User: The target is a bacterial rhodanese-domain protein, or possibly one domain of it. Where does this 73-residue minibinder sit on it?

Target: MIAKAKAAIKTVSAADVKAAIDNKEKAVILDVRDAGEYSAGHLPGAVNVSRGTLEFNIWSKVADQNAKIYVYCKTAGRSALATKTLNDLGYKNAVLMDAQFEDWIKANYPVER

Starting binder: GEREEENREGMIRLTRESLKNGKTKDDMVEFMDKESDELREEFKEDDEDYKFRLKMAKRFRKEVPKILKELNQ

In silico complex, binder last:
Amino acid sequence: MIAKAKAAIKTVSAADVKAAIDNKEKAVILDVRDAGEYSAGHLPGAVNVSRGTLEFNIWSKVADQNAKIYVYCKTAGRSALATKTLNDLGYKNAVLMDAQFEDWIKANYPVER
Amino acid sequence: GEREEENREGMIRLTRESLKNGKTKDDMVEFMDKESDELREEFKEDDEDYKFRLKMAKRFRKEVPKILKELNQ
Repeated sequence: MIAKAKAAIKTVSAADVKAAIDNKEKAVILDVRDAGEYSAGHLPGAVNVSRGTLEFNIWSKVADQNAKIYVYCKTAGRSALATKTLNDLGYKNAVLMDAQFEDWIKANYPVER
Repeated sequence: GEREEENREGMIRLTRESLKNGKTKDDMVEFMDKESDELREEFKEDDEDYKFRLKMAKRFRKEVPKILKELNQ
């Protein structure tokens, strides 16, 4: 399931997303973890739509289907499936940050609360 | 409540986009069921999101015929 989804989607590294943030790239950073995880700490500027509500709630959070979206979760497995779902819903510029949230922390990258 | 209204608006948008892509009512229900089955394998650690997804899938099945009438389909 996860490996098959990764083969069907575009992926980037945590360093790529960090560079995008530093360069102020026009993009949405999408956290598909639950609200408690998001509140405890998330990537700078990230918006939260839990994976369980994604198909119903993404439209109000990211109305522009052409938006560049960097998708992440805790371990990258669930965000890979989320990214595939987003592509299927017409968000063709959604890409997976193929890294664990813990890797972001270990790299001393900034975290928002 | 407010969450219930927001979720229904999402169902309307999902239905409208599916119609643009030539999907029938049965196609939309099948898509939701397949997506829910795929998430079942991944949500073993996060049972709350899976439970919510199942509730929403059941609700979507009831809402699609109503939404289609509202969209004059």

Expert: Its three helices cover the target's loop from Ser50 to Thr53, the adjoining helix bearing Glu55, Phe56 and Trp59, a helical stretch from Arg78 to Leu89, and the N-terminus. All the structures here, and every rise or fall in affinity, are computed estimates, not measurements. Each candidate is built from and compared with the parent, the best design so far.

User: What happens with valine in place of Met11 and alanine in place of Glu45?

Expert: Met11, in the binder's first helix, rests on target Phe56, while Glu45 lies in a loop without a steady partner. The candidate ranks worse, so the starting design stays. No reliable pose emerges, but valine may be too short to reach the ring.

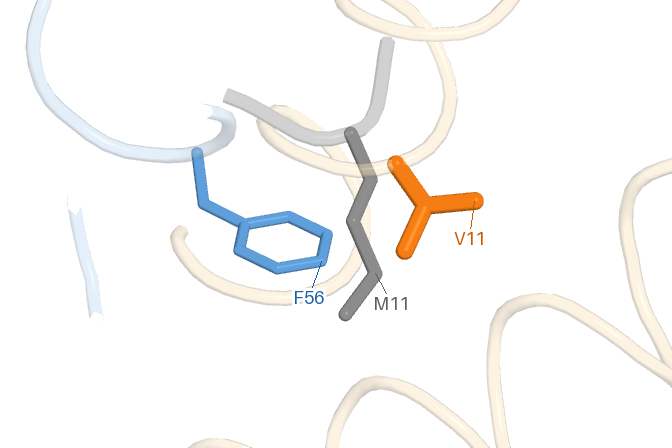
Valine (orange) in place of Met11 (gray), beside target Phe56 (blue). The close-ups each come from a single predicted structure, whose polar contacts are dashed; the discussion ignores those that don't recur across predictions.

User: And lysine in place of Arg13, with phenylalanine in place of Arg53?

Expert: Arg13 in the first helix lies against target Trp59, and Arg53 in the third forms a salt bridge with target Glu55. Predicted affinity increases greatly, making this the parent. Lys13 keeps the Trp59 contact, and Phe53 settles on target Gly52 and Phe56. Binder Phe31, Glu35 and Asp49 gain contacts with target Glu55, Thr85 and Ser50, respectively. Burying a ring plausibly outweighs the lost salt bridge, though neither swap is tested alone.

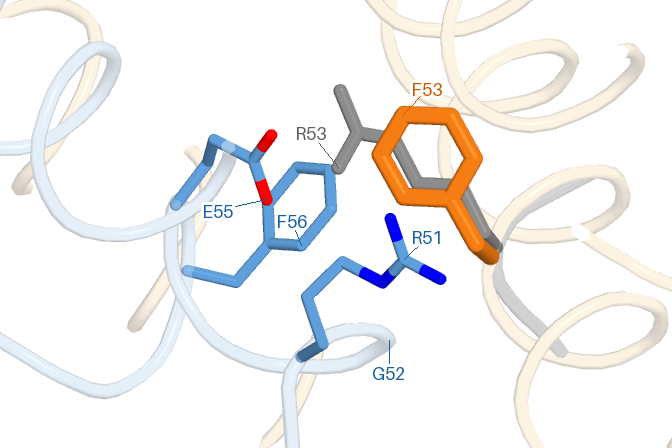
Phenylalanine in place of Arg53, with target Arg51, Gly52, Glu55 and Phe56.

User: What about histidine in place of Gly10 and phenylalanine in place of Glu41?

Expert: Gly10 in the first helix just grazes target Phe56 and Trp59, and Glu41 in the second touches target Met1. This ranks far worse and yields no dependable pose. Glycine has no side chain, so histidine may crowd a close approach between the proteins.

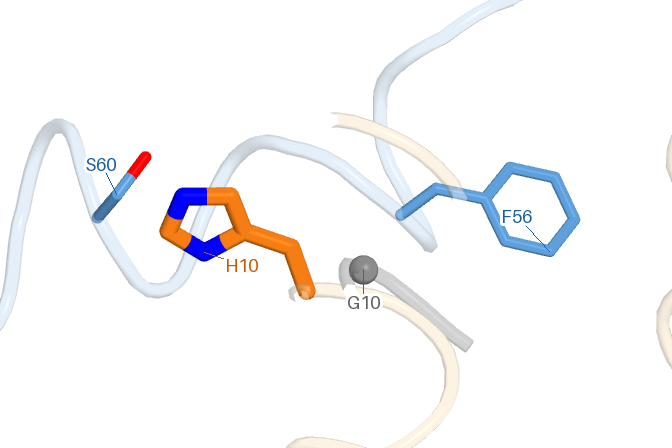
Histidine in place of Gly10, overlaid on the parent's pose near target Phe56 and Ser60.

User: How does leucine in place of Phe31 fare alongside glutamate in place of Asp49?

Expert: Phe31 in the second helix leans on target Glu55 and Leu89. Asp49 in the third hydrogen-bonds to target Ser50 and the Gly52 backbone. Predicted affinity decreases. Leu31 has no lasting contact, and Glu49 holds Ser50 but loses Gly52. Binder Glu35 shifts its packing from target Thr85 to Glu55, and binder Phe43 leaves target Arg51. Either swap could be loosening the fit.

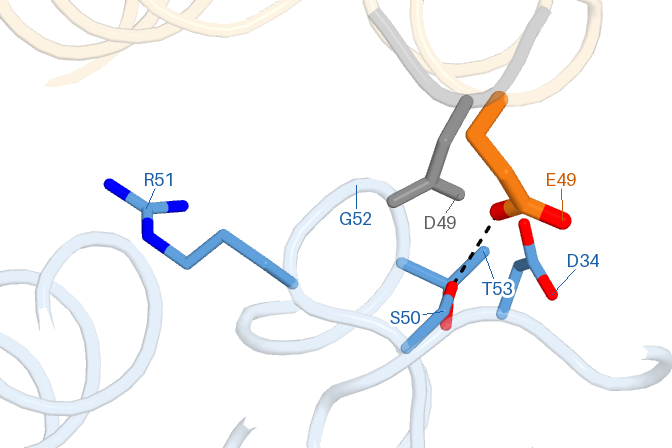
Glutamate in place of Asp49, with target Asp34 and the loop from Ser50 to Thr53.

User: And asparagine in place of Phe31, with tyrosine in place of Lys34?

Expert: Phe31 contacts target Glu55 and Leu89, while Lys34, a turn along, sits near the similarly charged target Lys84. The candidate ranks far worse. Asn31 hydrogen-bonds to target Asp88, Tyr34 only brushes target Met1, and the pose shifts. Binder Leu14 leaves target Phe56 and Trp59 for Glu55, and binder Glu35 loses its hydrogen bond to target Thr85. The new polar contact apparently cannot repay these losses.

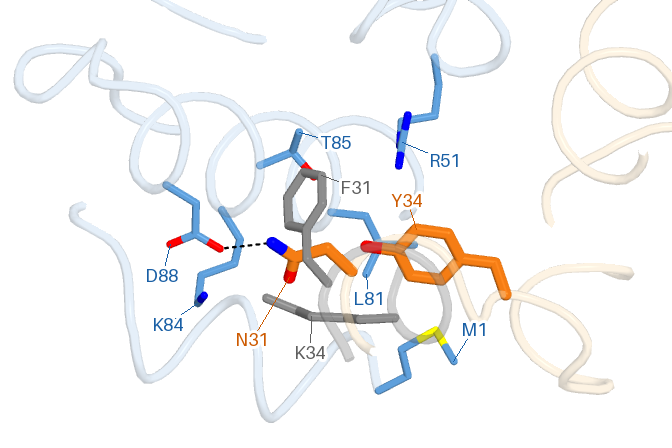
Asparagine in place of Phe31 and tyrosine in place of Lys34, with the parent overlaid on the new pose near target Met1, Lys84 and Asp88.

User: What of isoleucine in place of Phe31 and glutamate in place of Lys34?

Expert: These replace the same ring on target Glu55 and Leu89 and reverse the charge near target Lys84. Predicted affinity decreases sharply. Neither new residue engages the target steadily, and binder Glu35 lets go of target Thr85. No salt bridge to Lys84 appears, and isoleucine seems a poor substitute for the ring's broad face.

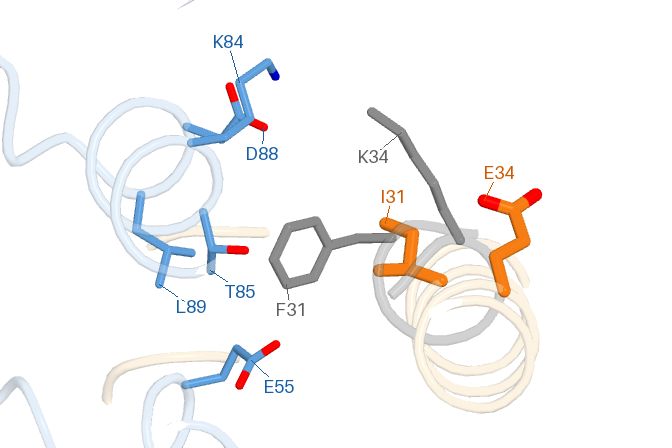
Isoleucine in place of Phe31 and glutamate in place of Lys34, near target Glu55, Lys84, Thr85 and Leu89.

User: Suppose there is methionine in place of Gly10 and leucine in place of Phe31?

Expert: Gly10 skims target Phe56 and Trp59, and Phe31 meets target Glu55 and Leu89. The pair ranks far worse, with no trustworthy placement. Leu31 also appears in an earlier, milder loss, which hints that bulk at position 10 adds harm, although the accompanying swaps differ.

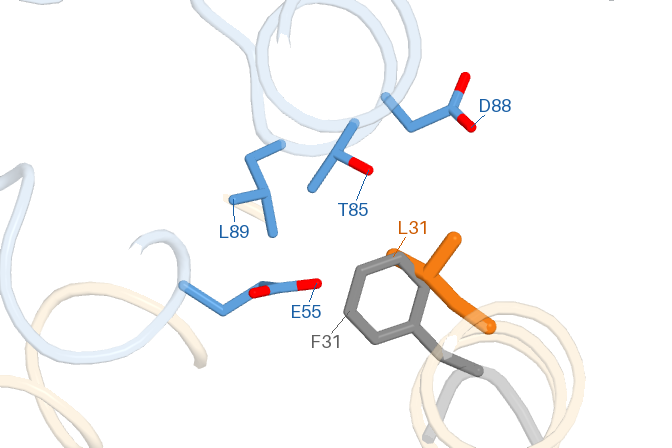
Leucine in place of Phe31, with target Glu55, Thr85, Asp88 and Leu89.

User: How about histidine in place of Glu35 and tyrosine in place of Glu42?

Expert: Both are in the second helix. Glu35 hydrogen-bonds to target Thr85 near the negative Glu55, and Glu42 lies against target Ile2 and Leu81. There is a large decrease in predicted affinity, and the pose is uncertain. Rigid rings may fit badly where flexible acidic chains lie in the parent.

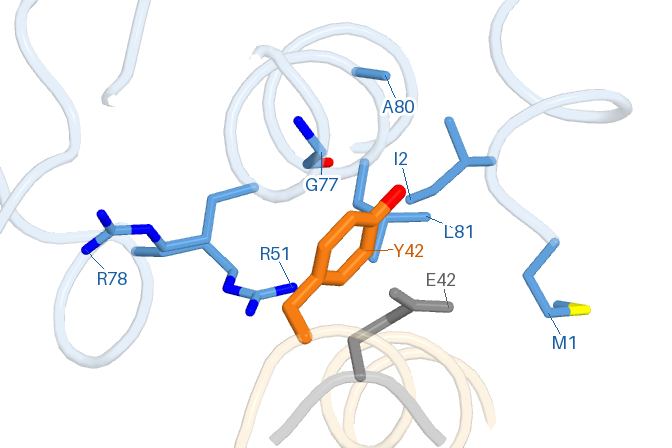
Tyrosine in place of Glu42, overlaid on the parent's pose near target Ile2, Arg78 and Leu81.

User: And isoleucine in place of Leu14, with glutamine in place of Phe43?

Expert: Leu14 in the first helix nestles against target Phe56 and Trp59, and Phe43 in the second against target Arg51 and Arg78. This candidate ranks far worse and cannot be placed reliably. Isoleucine's different branching may spoil the fit, or the arginines may need a ring to lie against.

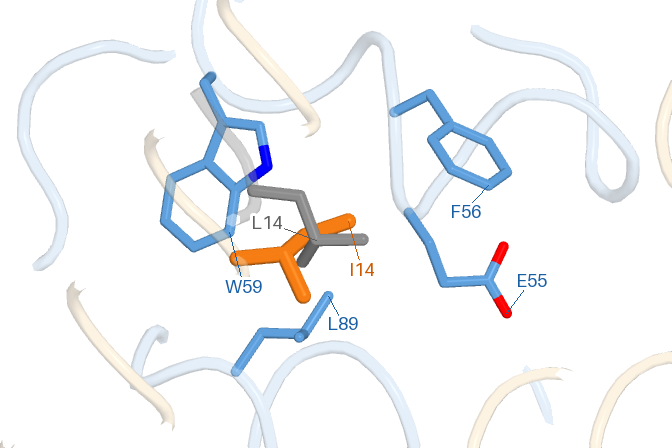
Isoleucine in place of Leu14, with target Glu55, Phe56, Trp59 and Leu89.

User: What comes of isoleucine in place of Gly10 and arginine in place of Met56?

Expert: Gly10 lightly touches target Phe56 and Trp59, and Met56 presses on Phe56 from the third helix. Predicted affinity decreases steeply, with no convincing pose. Crowding at position 10 or burying a charge beside the target's ring could each explain it.

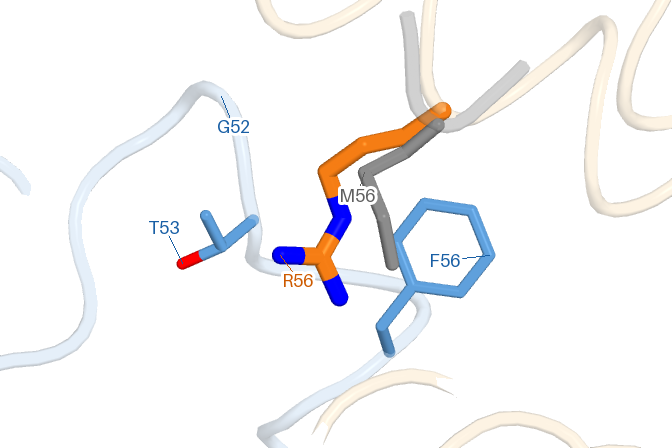
Arginine in place of Met56, with target Gly52, Thr53 and Phe56.

User: What about leucine in place of Met32 and threonine in place of Asp49?

Expert: Met32 reaches target Phe56 from the second helix, and Asp49 hydrogen-bonds to target Ser50 and Gly52. The result ranks far worse, and its binding mode is unresolved. Leucine lacks methionine's reach and flexibility, and threonine may not reproduce the loop's hydrogen bonds.

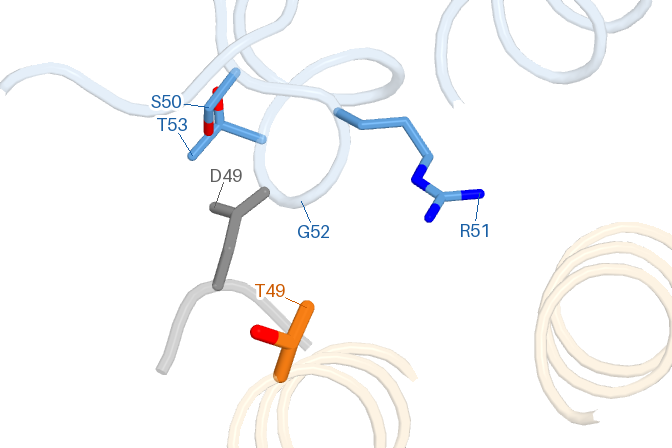
Threonine in place of Asp49, overlaid on the parent's pose beside target Ser50 to Thr53.

User: And tyrosine in place of Phe43, with glutamine in place of Asp49?

Expert: Phe43 lies against target Arg51 and Arg78, and Asp49 holds target Ser50 and Gly52. This ranks better, and both swaps enter the parent. Tyr43 retains both arginines. Gln49 touches target Asp34 and Arg51 and hydrogen-bonds to the Arg51 and Gly52 backbone, though binder Phe53 slips off target Phe56. A neutral amide may suit a loop near Asp34 better than an acid does, but tyrosine could contribute too.

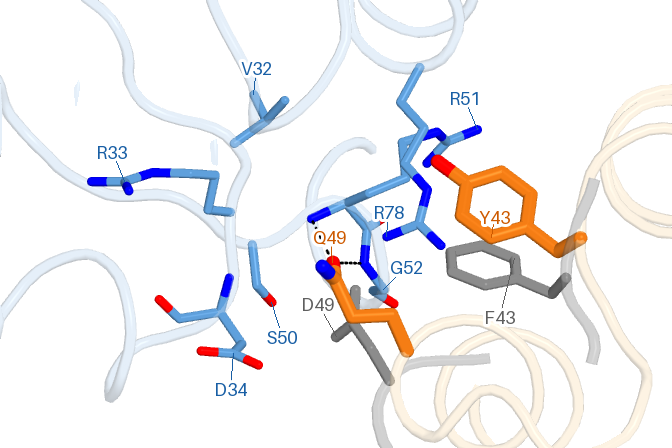
Glutamine in place of Asp49 and tyrosine in place of Phe43, near target Asp34, Arg51, Gly52 and Arg78.

User: How does glutamine in place of Glu42 do with phenylalanine in place of Tyr43?

Expert: Glu42 rests on target Ile2 and Leu81, and Tyr43 on target Arg51 and Arg78. Predicted affinity decreases greatly. Gln42 keeps the same partners, but Phe43 loses Arg51 and binder Gln49 loses target Asp34. Glutamate's charge near the arginines, tyrosine's hydroxyl, or both may matter.

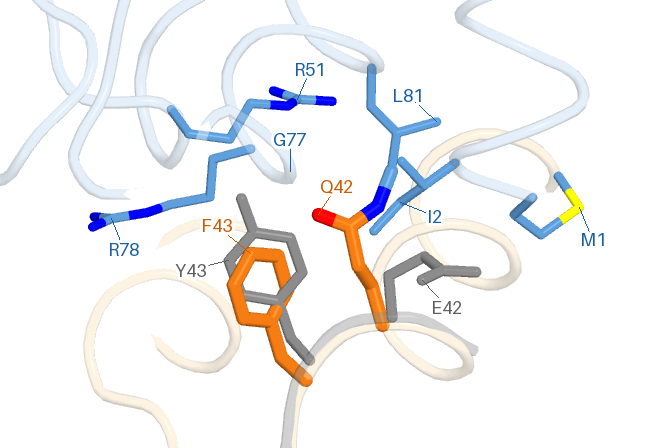
Glutamine in place of Glu42 and phenylalanine in place of Tyr43, near target Ile2, Arg51, Arg78 and Leu81.

User: What of glutamine in place of Met32 and methionine in place of Glu35?

Expert: Met32 touches target Phe56. In this parent, Glu35 forms a salt bridge with target Arg51 and a hydrogen bond with Thr85, despite the target's nearby Glu55 and Asp88. The candidate ranks far worse and has no clear pose. A likely reason is mismatched chemistry, with a polar group facing the ring and a nonpolar one facing the arginine.

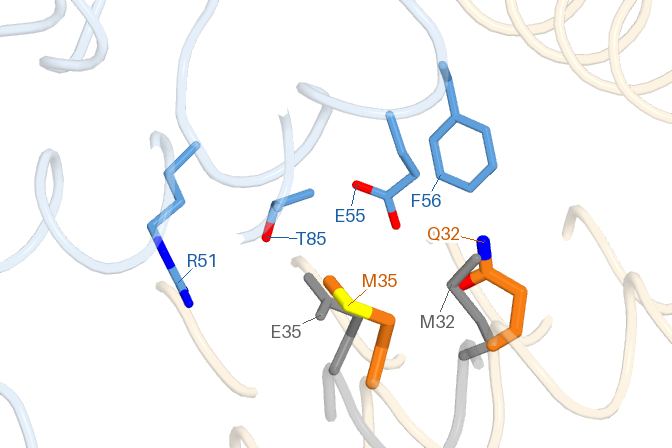
Methionine in place of Glu35 and glutamine in place of Met32, with target Arg51, Glu55, Phe56 and Thr85.

User: And asparagine in place of Glu17, with isoleucine in place of Phe52?

Expert: Glu17 in the first helix meets target Trp59, and Phe52 in the third meets target Thr53. Predicted affinity increases, so both carry forward. Asn17 keeps Trp59 and hydrogen-bonds to target Gln65 and the Leu89 backbone, while Ile52 sits on target Gly52. Binder Lys20 also bonds to Gln65, binder Phe53 regains target Phe56, and binder Gln49 trades its bond to the target's Arg51 backbone for Ser50. The added hydrogen bonds and the repacking may both help.

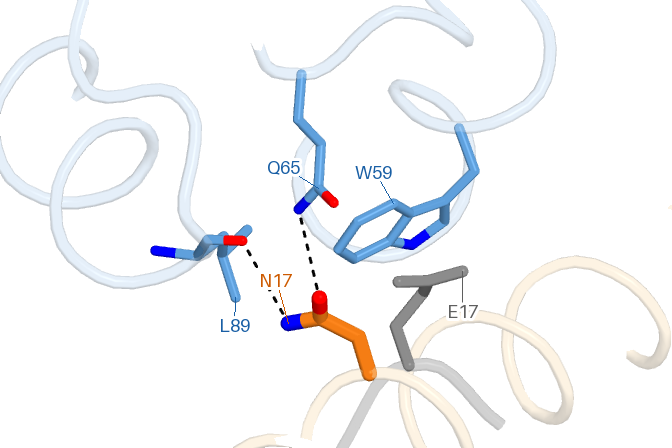
Asparagine in place of Glu17, with target Trp59, Gln65 and Leu89.

User: What happens with aspartate in place of Glu42 and lysine in place of Asp47?

Expert: Glu42 now touches target Ile2, Arg78 and Leu81, and Asp47 in the third helix forms a salt bridge with Arg78. This ranks far worse. Asp42 keeps Ile2 and Leu81, but neither new residue holds Arg78, which pairs with binder Asp46 instead. A shorter acid and an added positive charge could both be unfavorable near that arginine.

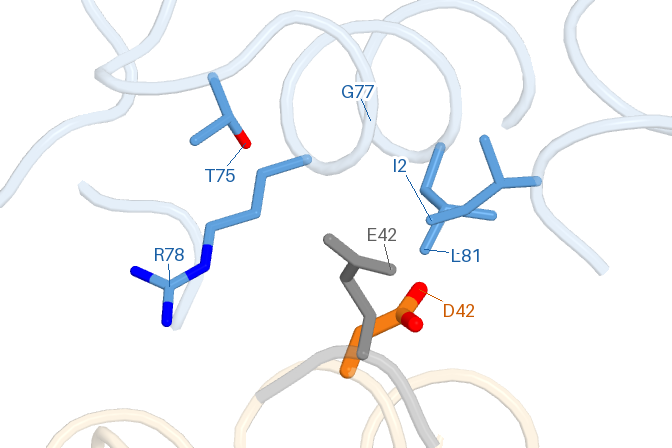
Aspartate in place of Glu42, near target Ile2, Arg78 and Leu81.

User: How about aspartate in place of Asn7 and glutamate in place of Asp47?

Expert: Asn7 in the first helix scarcely reaches target Asn57, and Asp47 pairs with target Arg78. The candidate ranks better and becomes the parent. Asp7 remains marginal, and Glu47 has no steady partner. Binder Glu42 gains a hydrogen bond to the Arg78 backbone, while binder Glu48 approaches the like-charged target Asp34. These contacts do not clearly explain the gain.

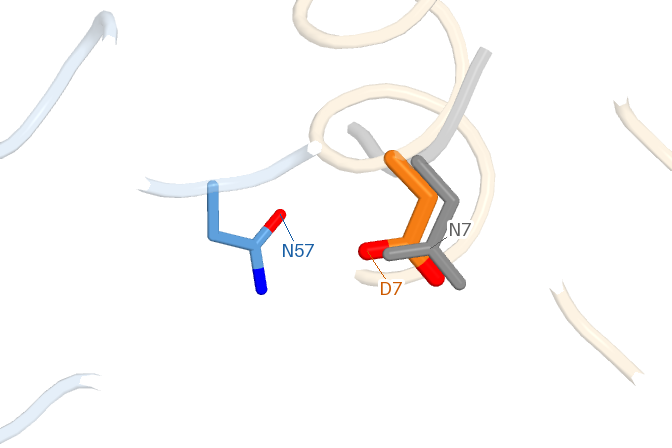
Aspartate in place of Asn7, beside target Asn57.

User: And phenylalanine in place of Met32, with isoleucine in place of Glu42?

Expert: Met32 contacts target Phe56, while Glu42 spans target Ile2, Arg78 and Leu81 and makes that backbone bond. Predicted affinity decreases heavily. Phe32 still meets Phe56, but Ile42 touches only target Met1 and Leu81. Binder Tyr43 and Gln49 gain bonds to the target's Arg51 backbone, yet binder Asn17 loses its hydrogen bonds and Phe31 leaves target Leu89. Losing Arg78 may be costly, and the bulkier ring may disturb its neighbors.

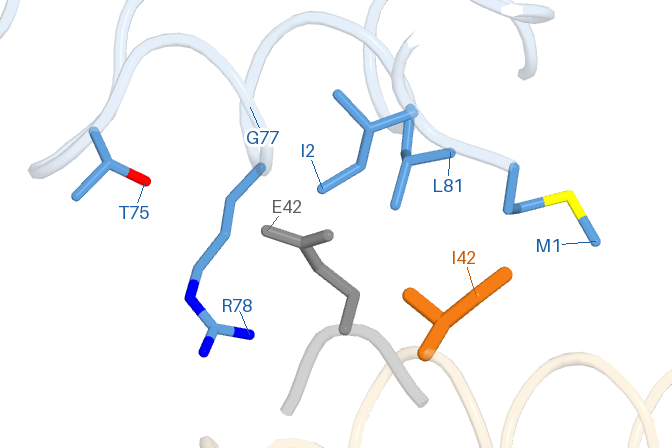
Isoleucine in place of Glu42, near target Met1, Ile2, Arg78 and Leu81.

User: What about phenylalanine in place of Lys20 and methionine in place of Glu38?

Expert: Lys20 in the first helix hydrogen-bonds to target Gln65, and Glu38 in the second rests on target Met1. The pair ranks far worse. Met38 keeps Met1 and adds target Leu81, but Phe20 finds no stable partner, and binder Asn17 loses its bond to target Leu89. The extra nonpolar contact seemingly cannot offset the lost hydrogen bonds.

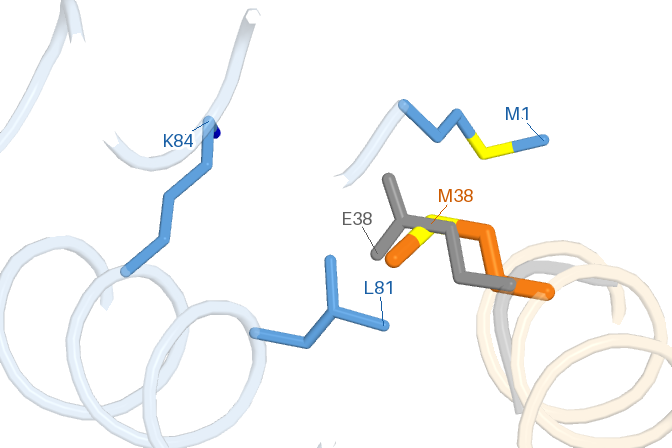
Methionine in place of Glu38, with target Met1, Leu81 and Lys84.

User: Which design ranks best overall?

Expert: The one carrying Asp7, Lys13, Asn17, Tyr43, Glu47, Gln49, Ile52 and Phe53. It ranks far better than the start, with a confidently predicted interface.

Final binder: GEREEEDREGMIKLTRNSLKNGKTKDDMVEFMDKESDELREEYKEDEEQYKIFLKMAKRFRKEVPKILKELNQ

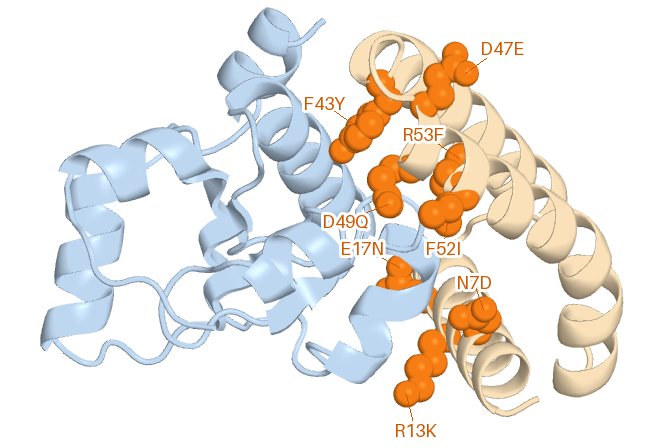
The final complex, with the target pale blue, the binder pale orange and side chains that differ from the start as orange spheres.

User: So what does this target want from a binder?

Expert: The predictions favor a nonpolar cradle for target Phe56, built from binder Met11, Leu14, Met32, Phe53, Met56 and Phe60, with Lys13, Leu14 and Asn17 against target Trp59. They also favor phenylalanine at binder position 31, against target Glu55 and Leu89, and tyrosine at 43, against target Arg51 and Arg78.

Around that core, they prefer glutamate at 35 for target Arg51 and Thr85, and at 42 for target Ile2, Arg78 and Leu81. Binder Gln49 and Ile52 suit the target loop around Gly52, while binder Asn17 and Lys20 offer hydrogen bonds to target Gln65.

They disfavor bulk at binder Gly10, shortened or polar side chains in the cradle, loss of the ring at 31 or 43, and replacement of either glutamate, even by a close relative at 42. Because the swaps come in pairs, each single-position preference remains an inference.